# Side-chain replacements in a minibinder directed at Dps

The target is the DNA starvation/stationary phase protection protein Dps from Alphaproteobacteria: MHQTRNTLSANIRAESVDLLNKHLASAIDLHGQLKQAHWNVRGPNFIALHGLFDKCAAEAETYSDLLAERARGLGGEAEGTVQRAAQFSGLLAYPLGVADGQEHVFAVSGALAAFGESAREAIDRAARLGDADTADLFTEISRNVDQQLWLVESHGAPQ

The starting design is a helical minibinder of 63 residues: DDDDREIRREVMQLFREMIRSGDPDEAEAILEEILEKVGPDDPEIKRQVLSYYRVYMWFRRRR

Co-folded model of the target and the binder:
């Protein structure tokens, strides 16, 4: 932990930094999964899914930036390397060899749902730590992920 | 942890089989296998599995 004049206690800041870095790992992984889906999607809904997955990937990059910079502002280190993401991400592995656009929709929906649920639980954890601003950050991420999930999973209708 | 990563990969492969199945009995058997692999003692992986399962159920209802 780096020296700071931030008024949260060092113990609270350390706990929040750990929570933020865990989600930073998942957000970096999520970004990679969304880009994989964006590059590899095929089929009847190609142009809609290709564009939507890329928009979702851009948002995941925004989550990474928010999480990393909050960790830095609390006096912690942002642990955002690909190696750290591979080790500490909470997401299931994105499948390789996916050809069907509906299978991409399932895999992306699952990743967004899983990341969103973890972010929602982190709201409560940050609040219990006494870090309301970190709880607010996770609230913002959670709302945005819910909207992305809605847009993606709506492509799972039989049409 | 290498064991955690392997479980997460295996569970995703089982979800892929579940989606590709057109047979409700086969899908149910795969679900039971997923739940057995996850076990009761890892709340993080169980949470992720339940999130994916809710997505699977949503897709199944729309078919």
């Amino acid at each position: 932990m780096h020296q700071t004049r931030n008024t949260l206690s060092a113990n609270i800041r350390a706990e929040s930094v750990d929570l933020l870095n865990k989600h930073l790992a998942s957000a970096i992984d999520l970004h990679g999964q969304l880009k994989q889906a964006h590059w590899n999607v095929r089929g009847p809904n190609f142009i809609a899914l290709h564009g939507l997955f890329d928009k979702c990937a851009a948002e995941a990059e925004t989550y990474s930036d928010l999480l990393a910079e909050r960790a830095r502002g609390l006096g912690g280190e942002a642990e955002g390397t690909v190696q750290r993401a591979a080790q500490f991400s909470g997401l299931l592995a994105y499948p390789l060899g996916v050809a069907d656009g509906q299978e991409h929709v399932f895999a992306v929906s699952g990743a967004l749902a899983a990341f969103g649920e973890s972010a929602r639980e982190a709201i409560d954890r940050a609040a219990r730590l006494g870090d309301a601003d970190t709880a607010d950050l996770f609230t913002e991420i959670s709302r945005n992920v819910d909207q992305q999930l809605w847009l993606v999973e709506s492509h799972g209708a039989p049409q | 942890d290498d064991d955690d990563r392997e479980i997460r990969r295996e569970v995703m492969q089982l979800f892929r089989e579940m989606i590709r199945s057109g047979d409700p009995d086969e899908a149910e058997a795969i679900l039971e296998e997923i739940l057995e692999k996850v076990g009761p003692d890892d709340p993080e992986i169980k949470r992720q599995v339940l999130s994916y399962y809710r997505v699977y159920m949503w897709f199944r209802r729309r078919r």

The site comprises a target loop bearing Leu92 and Pro95 and a neighbouring helical surface, where Phe106, Gly110 and Ala114 lie among the acidic Glu103, Glu117, Glu121 and Glu153. The binder faces it with helices 1 and 3. Below, residues numbered up to 63 are the binder's, except target Lys22, and all higher numbers are the target's.

All structures and outcomes here come from prediction rather than measurement. Each mutant is compared with the baseline, the best design so far.

## 1. R47E+Y52N+F59Y

In helix 3, Arg47 forms a salt bridge with target Glu121, Tyr52 lies against Leu92, Phe106, Gly110 and Ala114, and Phe59 meets Val105, Phe106 and Gly156. The mutant is a poorer predicted binder, with no reliable placement on the target. An acid facing Glu121 and the loss of the Tyr52 ring are plausible causes, but neither is isolated.

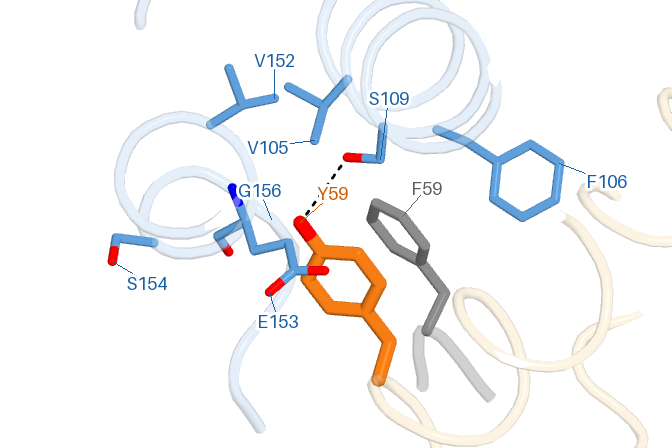
F59Y beside target Val105, Phe106 and Gly156, with the old side chain gray, the new one orange and target residues blue. These views use one predicted model apiece and draw its polar contacts as dashes; the text counts only contacts that most of the models share.

## 2. D1N+E44Q+F59L

Asp1, in the binder's opening loop, grazes target Gln87, Glu44 in helix 3 pairs with target Lys22, and Phe59 covers Val105 and Phe106. These replacements give a poorer predicted binder whose pose is uncertain. Neutralizing Glu44 may contribute, though there are no dependable contacts to confirm it.

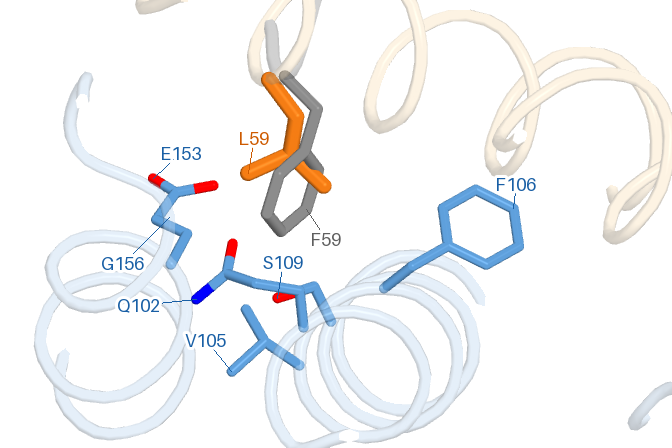
F59L near target Val105, Phe106 and Gly156.

## 3. R8H+R47K+V55E

Arg8 in helix 1 hydrogen-bonds to the target's Gly90 backbone, Arg47 pairs with Glu121, and Val55 rests on Phe106 and Ser109. The result is a poorer predicted binder that cannot be positioned with confidence. Burying a carboxylate against Phe106 would probably be costly.

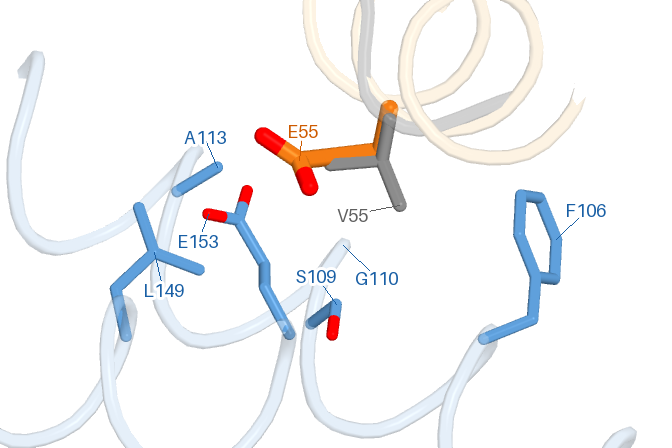
V55E with target Phe106, Ser109 and Gly110.

## 4. R8M+R16Y+Q48S

Arg8 touches target Gly90 and Leu92, Arg16 meets Pro95, the Leu96 backbone and Glu103, and Gln48 lies against Gly90 and Ala114. This mutant is a poorer predicted binder, so the starting design remains the baseline. Without a trustworthy pose, the cause is unresolved.

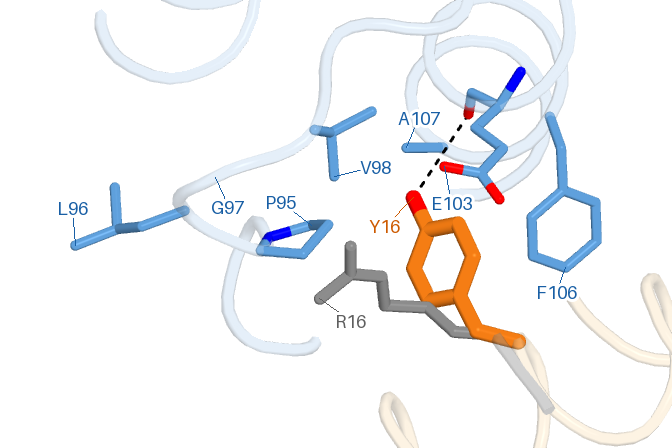
R16Y beside target Pro95, Leu96 and Glu103.

## 5. R8K+I19W

Both replacements fall in helix 1, where Arg8 contacts target Gly90 and Leu92, and Ile19 touches Phe106. The mutant is a far better predicted binder and becomes the baseline.

Lys8 hydrogen-bonds to the Ser89 backbone while keeping Leu92, and Trp19 spreads across Gln102, Glu103 and Phe106. Binder Tyr56 also reaches Phe106, and Phe59 adds Ser109 and Glu153. The broad indole ring may cover this surface more fully than isoleucine, although the two replacements cannot be credited separately.

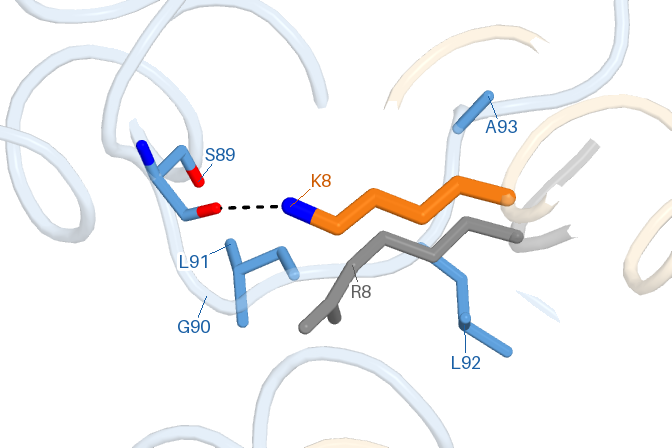
R8K beside target Ser89, Gly90 and Leu92.

## 6. V11W+V55F+Y56L

Val11 sits on target Leu92, while Val55 and Tyr56 both touch Phe106. A far poorer predicted binder results. Trp11 gains a hydrogen bond to the Ala93 backbone, Phe55 reaches Glu153, and Leu56 keeps Phe106, but Lys8, Met12 and Phe15 all lose Leu92. Bulky rings in place of the valines may disturb their neighbours' fit.

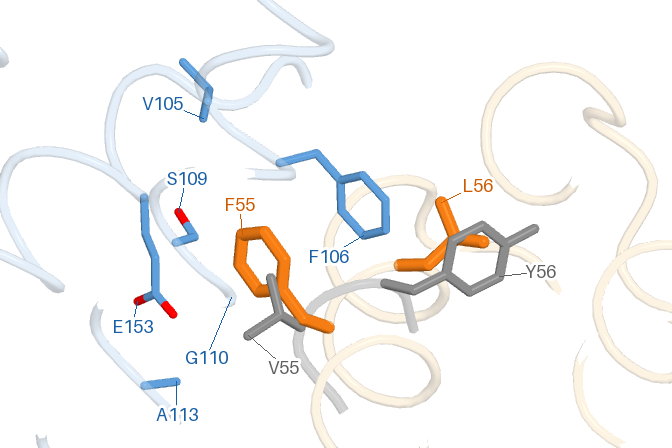
V55F+Y56L with target Phe106, Ser109 and Glu153.

## 7. D1K+K8I+W19T

Asp1 brushes target Gln87, Lys8 holds Ser89 and Leu92, and Trp19 covers Gln102, Glu103 and Phe106. The mutant is a much poorer predicted binder, and its pose shifts. Ile8 meets Ala93 and Pro95, Lys1 and Thr19 find no lasting partner, and Val11, Met12 and Phe15 leave Leu92. Removing both a backbone hydrogen bond and a large ring probably lets helix 1 slide.

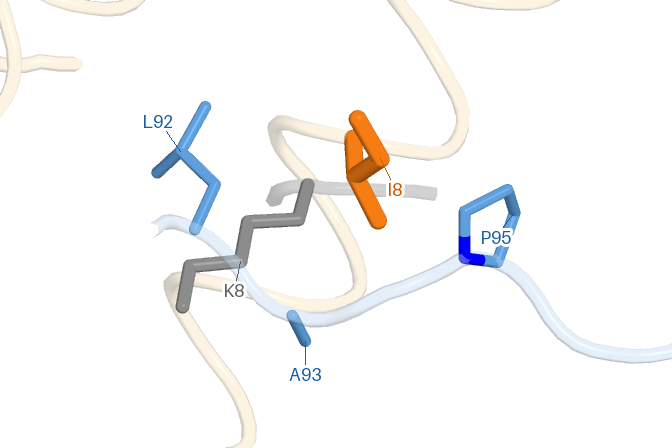
K8I near target Leu92, Ala93 and Pro95, with the earlier binder superposed on the mutant's pose.

## 8. R5V+F15Y+R16Q

Along helix 1, Arg5 skims target Ala86, Phe15 spans Leu92 and Phe106, and Arg16 binds Glu103 and the loop backbone. Together the replacements make a far poorer predicted binder with no dependable pose. One possibility is that the Tyr15 hydroxyl is hard to accommodate between nonpolar side chains.

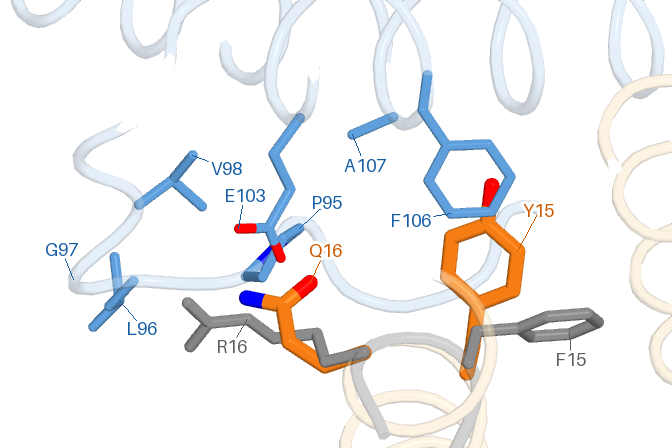
R16Q+F15Y, superposed on the baseline's pose, near target Pro95, Glu103 and Phe106.

## 9. R16M+D25E+L50E

Arg16 touches target Pro95, hydrogen-bonds to the Leu96 and Gly97 backbone, and pairs with Glu103. Asp25 in helix 2 and Leu50 in helix 3 have no persistent target contact. This is a far better predicted binder, and all three replacements are carried forward.

Met16 lies against Pro95, Glu103 and Phe106, while Arg20 takes up the salt bridge to Glu103. Flexible, nonpolar methionine may suit the space between the proline and phenyl rings. Glu25 and Glu50 remain off the interface, but indirect contributions cannot be excluded.

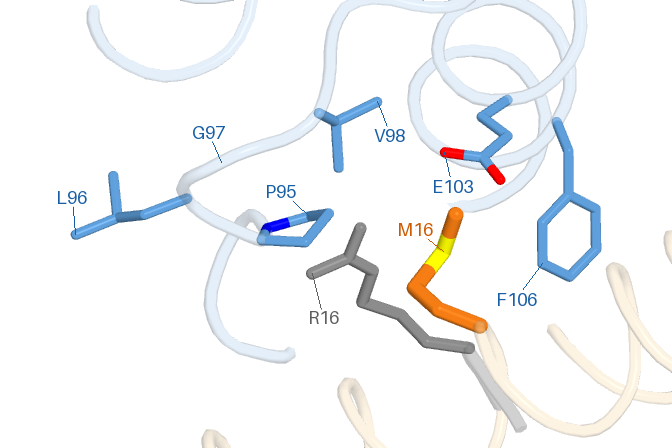
R16M among target Pro95, Glu103 and Phe106.

## 10. F15I+Q48M+F59H

Phe15 bridges target Leu92 and Phe106, Gln48 hydrogen-bonds to the Gly90 backbone, and Phe59 contacts Val105, Phe106, Ser109, Glu153 and Gly156. The mutant proves a much poorer predicted binder. Met48 lies along the loop without that hydrogen bond, Ile15 loses Leu92, and His59 merely grazes Gly156. Thinner nonpolar packing at positions 15 and 59 is a likely explanation.

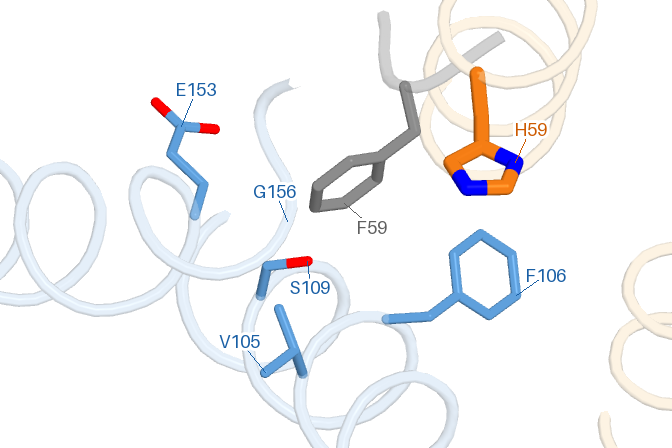
F59H with target Phe106, Glu153 and Gly156.

## 11. R9T+S51Q

Arg9 in helix 1 only brushes target Ala93, while Ser51 in helix 3 touches Ala114 and hydrogen-bonds to Glu117. Predicted binding is essentially unchanged, and the baseline stays. Thr9 remains peripheral, and Gln51 keeps both partners, but Arg54 loses its salt bridge to Glu117. Added packing by glutamine may offset that loss.

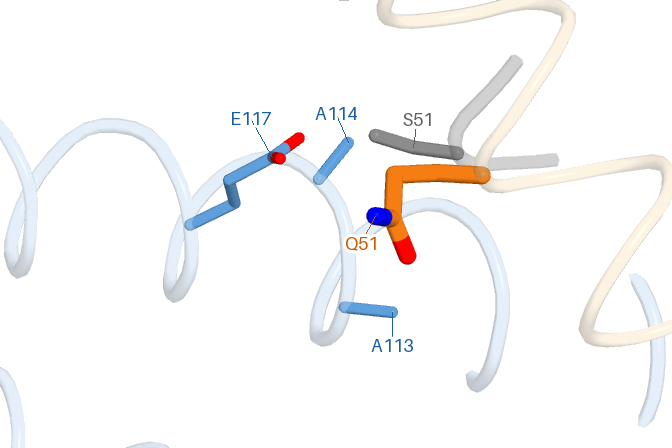
S51Q beside target Ala113, Ala114 and Glu117.

## 12. W19F+Q48A+R62M

Trp19 covers target Gln102, Glu103 and Phe106, Gln48 meets Gly90 and Leu92, and Arg62, at the end of helix 3, scarcely reaches Gln159. The mutant is a better predicted binder and replaces the baseline.

Phe19 retains the tryptophan's partners, Ala48 keeps Leu92, and Met62 settles on Ala157 and Pro158. Tyr52 gains Ala114 but gives up a hydrogen bond to the Ala111 backbone. The new nonpolar contacts appear to outweigh the lost hydrogen bonds, though no single replacement is isolated.

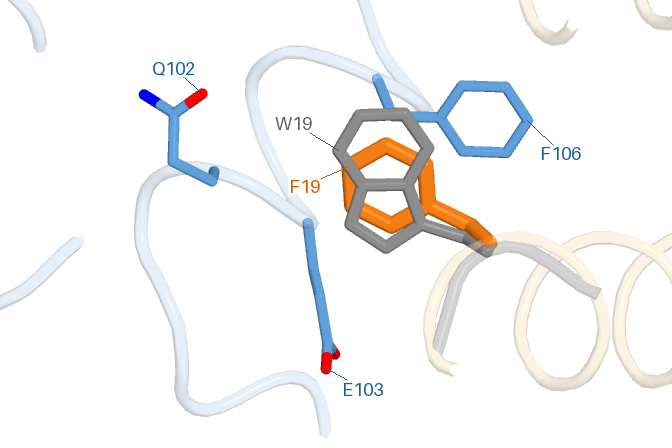
W19F against target Gln102, Glu103 and Phe106.

## 13. F19W+S51Q+F59L

Phe19 rests on target Gln102, Glu103 and Phe106, Ser51 bonds to Glu117, and Phe59 reaches from Phe106 to Glu153. The result is a comparable predicted binder, which is not retained. Trp19 loses Glu103 and Leu59 keeps only Phe106, whereas Gln51 lies across Ala113, Ala114 and Glu117. These gains and losses may cancel.

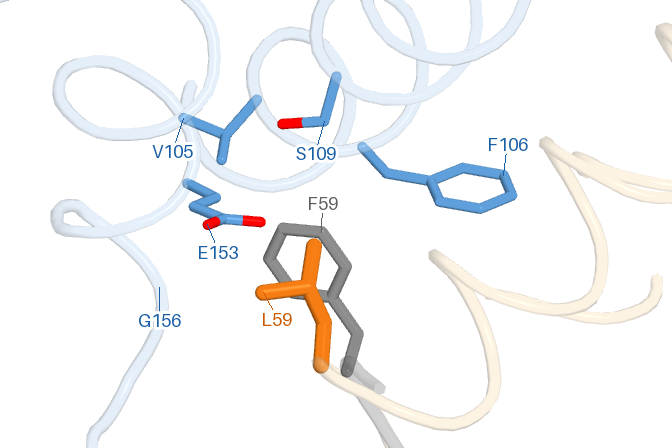
F59L near target Phe106, Ser109 and Glu153.

## 14. R9T+F19W+F59L

Arg9 skims target Ala93, while Phe19 and Phe59 share Phe106. The mutant is neither a better nor a poorer predicted binder, leaving the baseline in place. Thr9 still skims Ala93, Trp19 touches Gln102 and Phe106, and Leu59 meets only Glu153. Tyr52 now reaches Phe106, perhaps compensating for the smaller leucine.

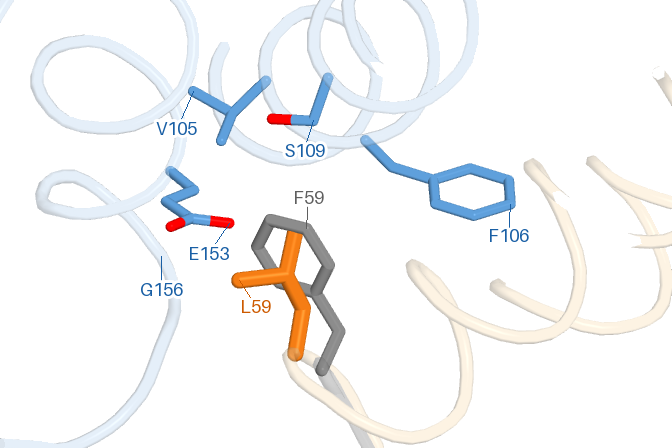
F59L with target Val105, Phe106 and Glu153.

## 15. S51Q+F59L

Ser51 contacts target Ala114 and Glu117, and Phe59 occupies the patch around Val105, Phe106 and Gly156. Predicted binding stays about level, and neither replacement is kept. Gln51 adds Ala113, Leu59 holds only Phe106, and Arg54 loses Glu117 as Arg47 moves against it. The resemblance to mutant 13 suggests that either aromatic residue serves at position 19.

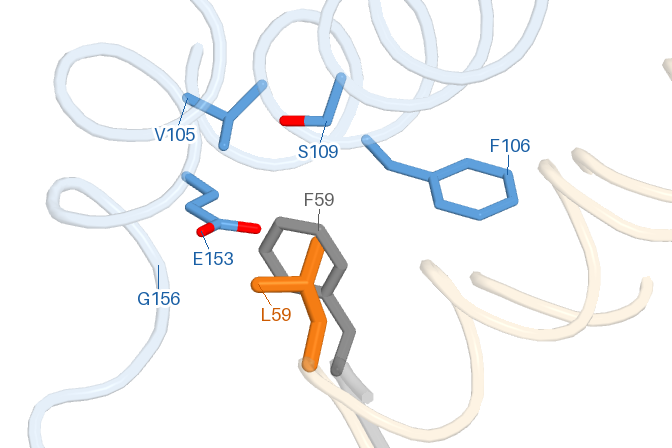
F59L beside target Phe106, Glu153 and Gly156.

## 16. F19W+W58R+F59L

Trp58 in helix 3 leans on target Glu153, which Phe59 also touches, and Phe19 covers Gln102, Glu103 and Phe106. This mutant is a similar predicted binder, so the baseline holds. Arg58 forms a salt bridge with Glu153, Leu59 contacts Phe106 and Glu153, and Trp19 keeps Glu103 and Phe106. Charge pairing apparently can substitute for ring packing at this acidic edge.

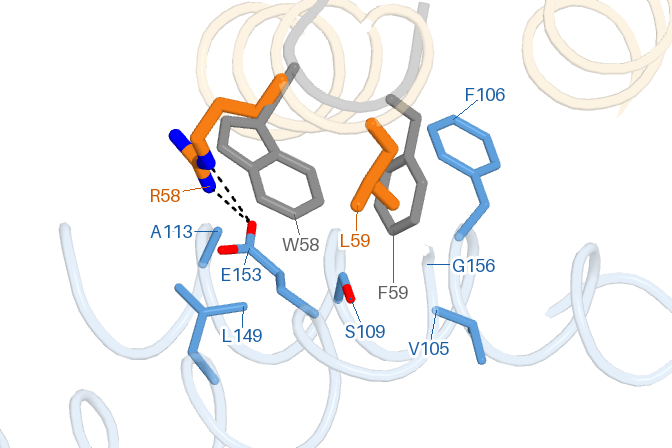
F59L+W58R near target Phe106, Ser109 and Glu153.

## 17. S51Q+W58R+F59L

Ser51 bonds to target Glu117, while Trp58 and Phe59 both meet Glu153. The combination is a roughly equivalent predicted binder and is not adopted. Gln51 spreads over Ala113, Ala114 and Glu117, and Leu59 retains Phe106. The new salt bridge from Arg58 to Glu153 may balance the one lost between Arg54 and Glu117.

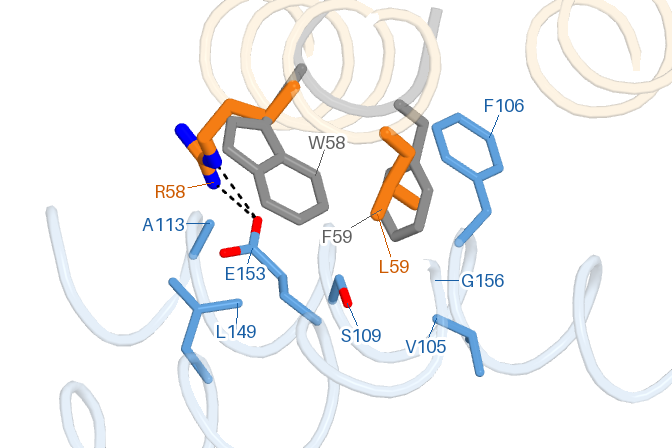
F59L+W58R with target Phe106, Leu149 and Glu153.

## The final design and the preferences of the site

Mutant 12 is the best design overall and a far better predicted binder than the start. It carries R8K+R16M+I19F+D25E+Q48A+L50E+R62M.

Its sequence is: DDDDREIKREVMQLFMEMFRSGDPEEAEAILEEILEKVGPDDPEIKRAVESYYRVYMWFRRMR

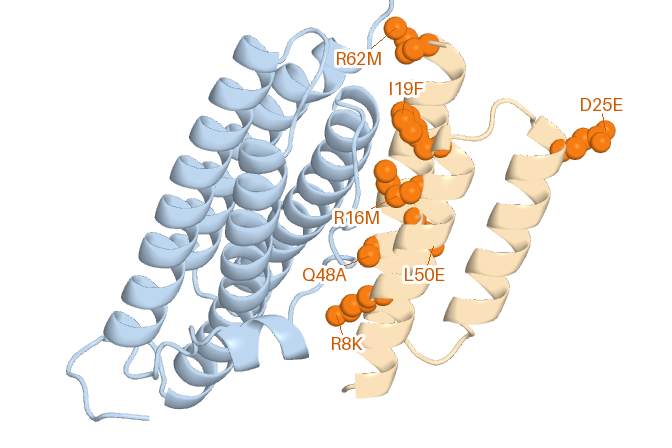
The final complex, with the target pale blue, the binder pale orange and side chains that differ from the start as orange spheres.

The predictions favor a close nonpolar cover over target Leu92 and Phe106, supplied by binder Val11, Met12, Phe15, Tyr52 and Val55. Around it they favor lysine at position 8 to reach the loop backbone, methionine at 16 and 62, and phenylalanine or tryptophan at 19. Alanine suffices at 48, and position 59 accepts phenylalanine or, in the final background, leucine. At the rim, Arg20, Arg47 and Arg54 complement target Glu103, Glu121 and Glu117, and Glu44 pairs with target Lys22. Glutamine at 51 and arginine at 58 are tolerated.

Because the replacements come in groups, the cautions are inferences. The predictions disfavor combinations that put bulky rings at 11 and 55, acids at 47 or 55, or small polar residues at 19 or 52, as well as those that replace Phe15 or draw helix 1 away from target Leu92.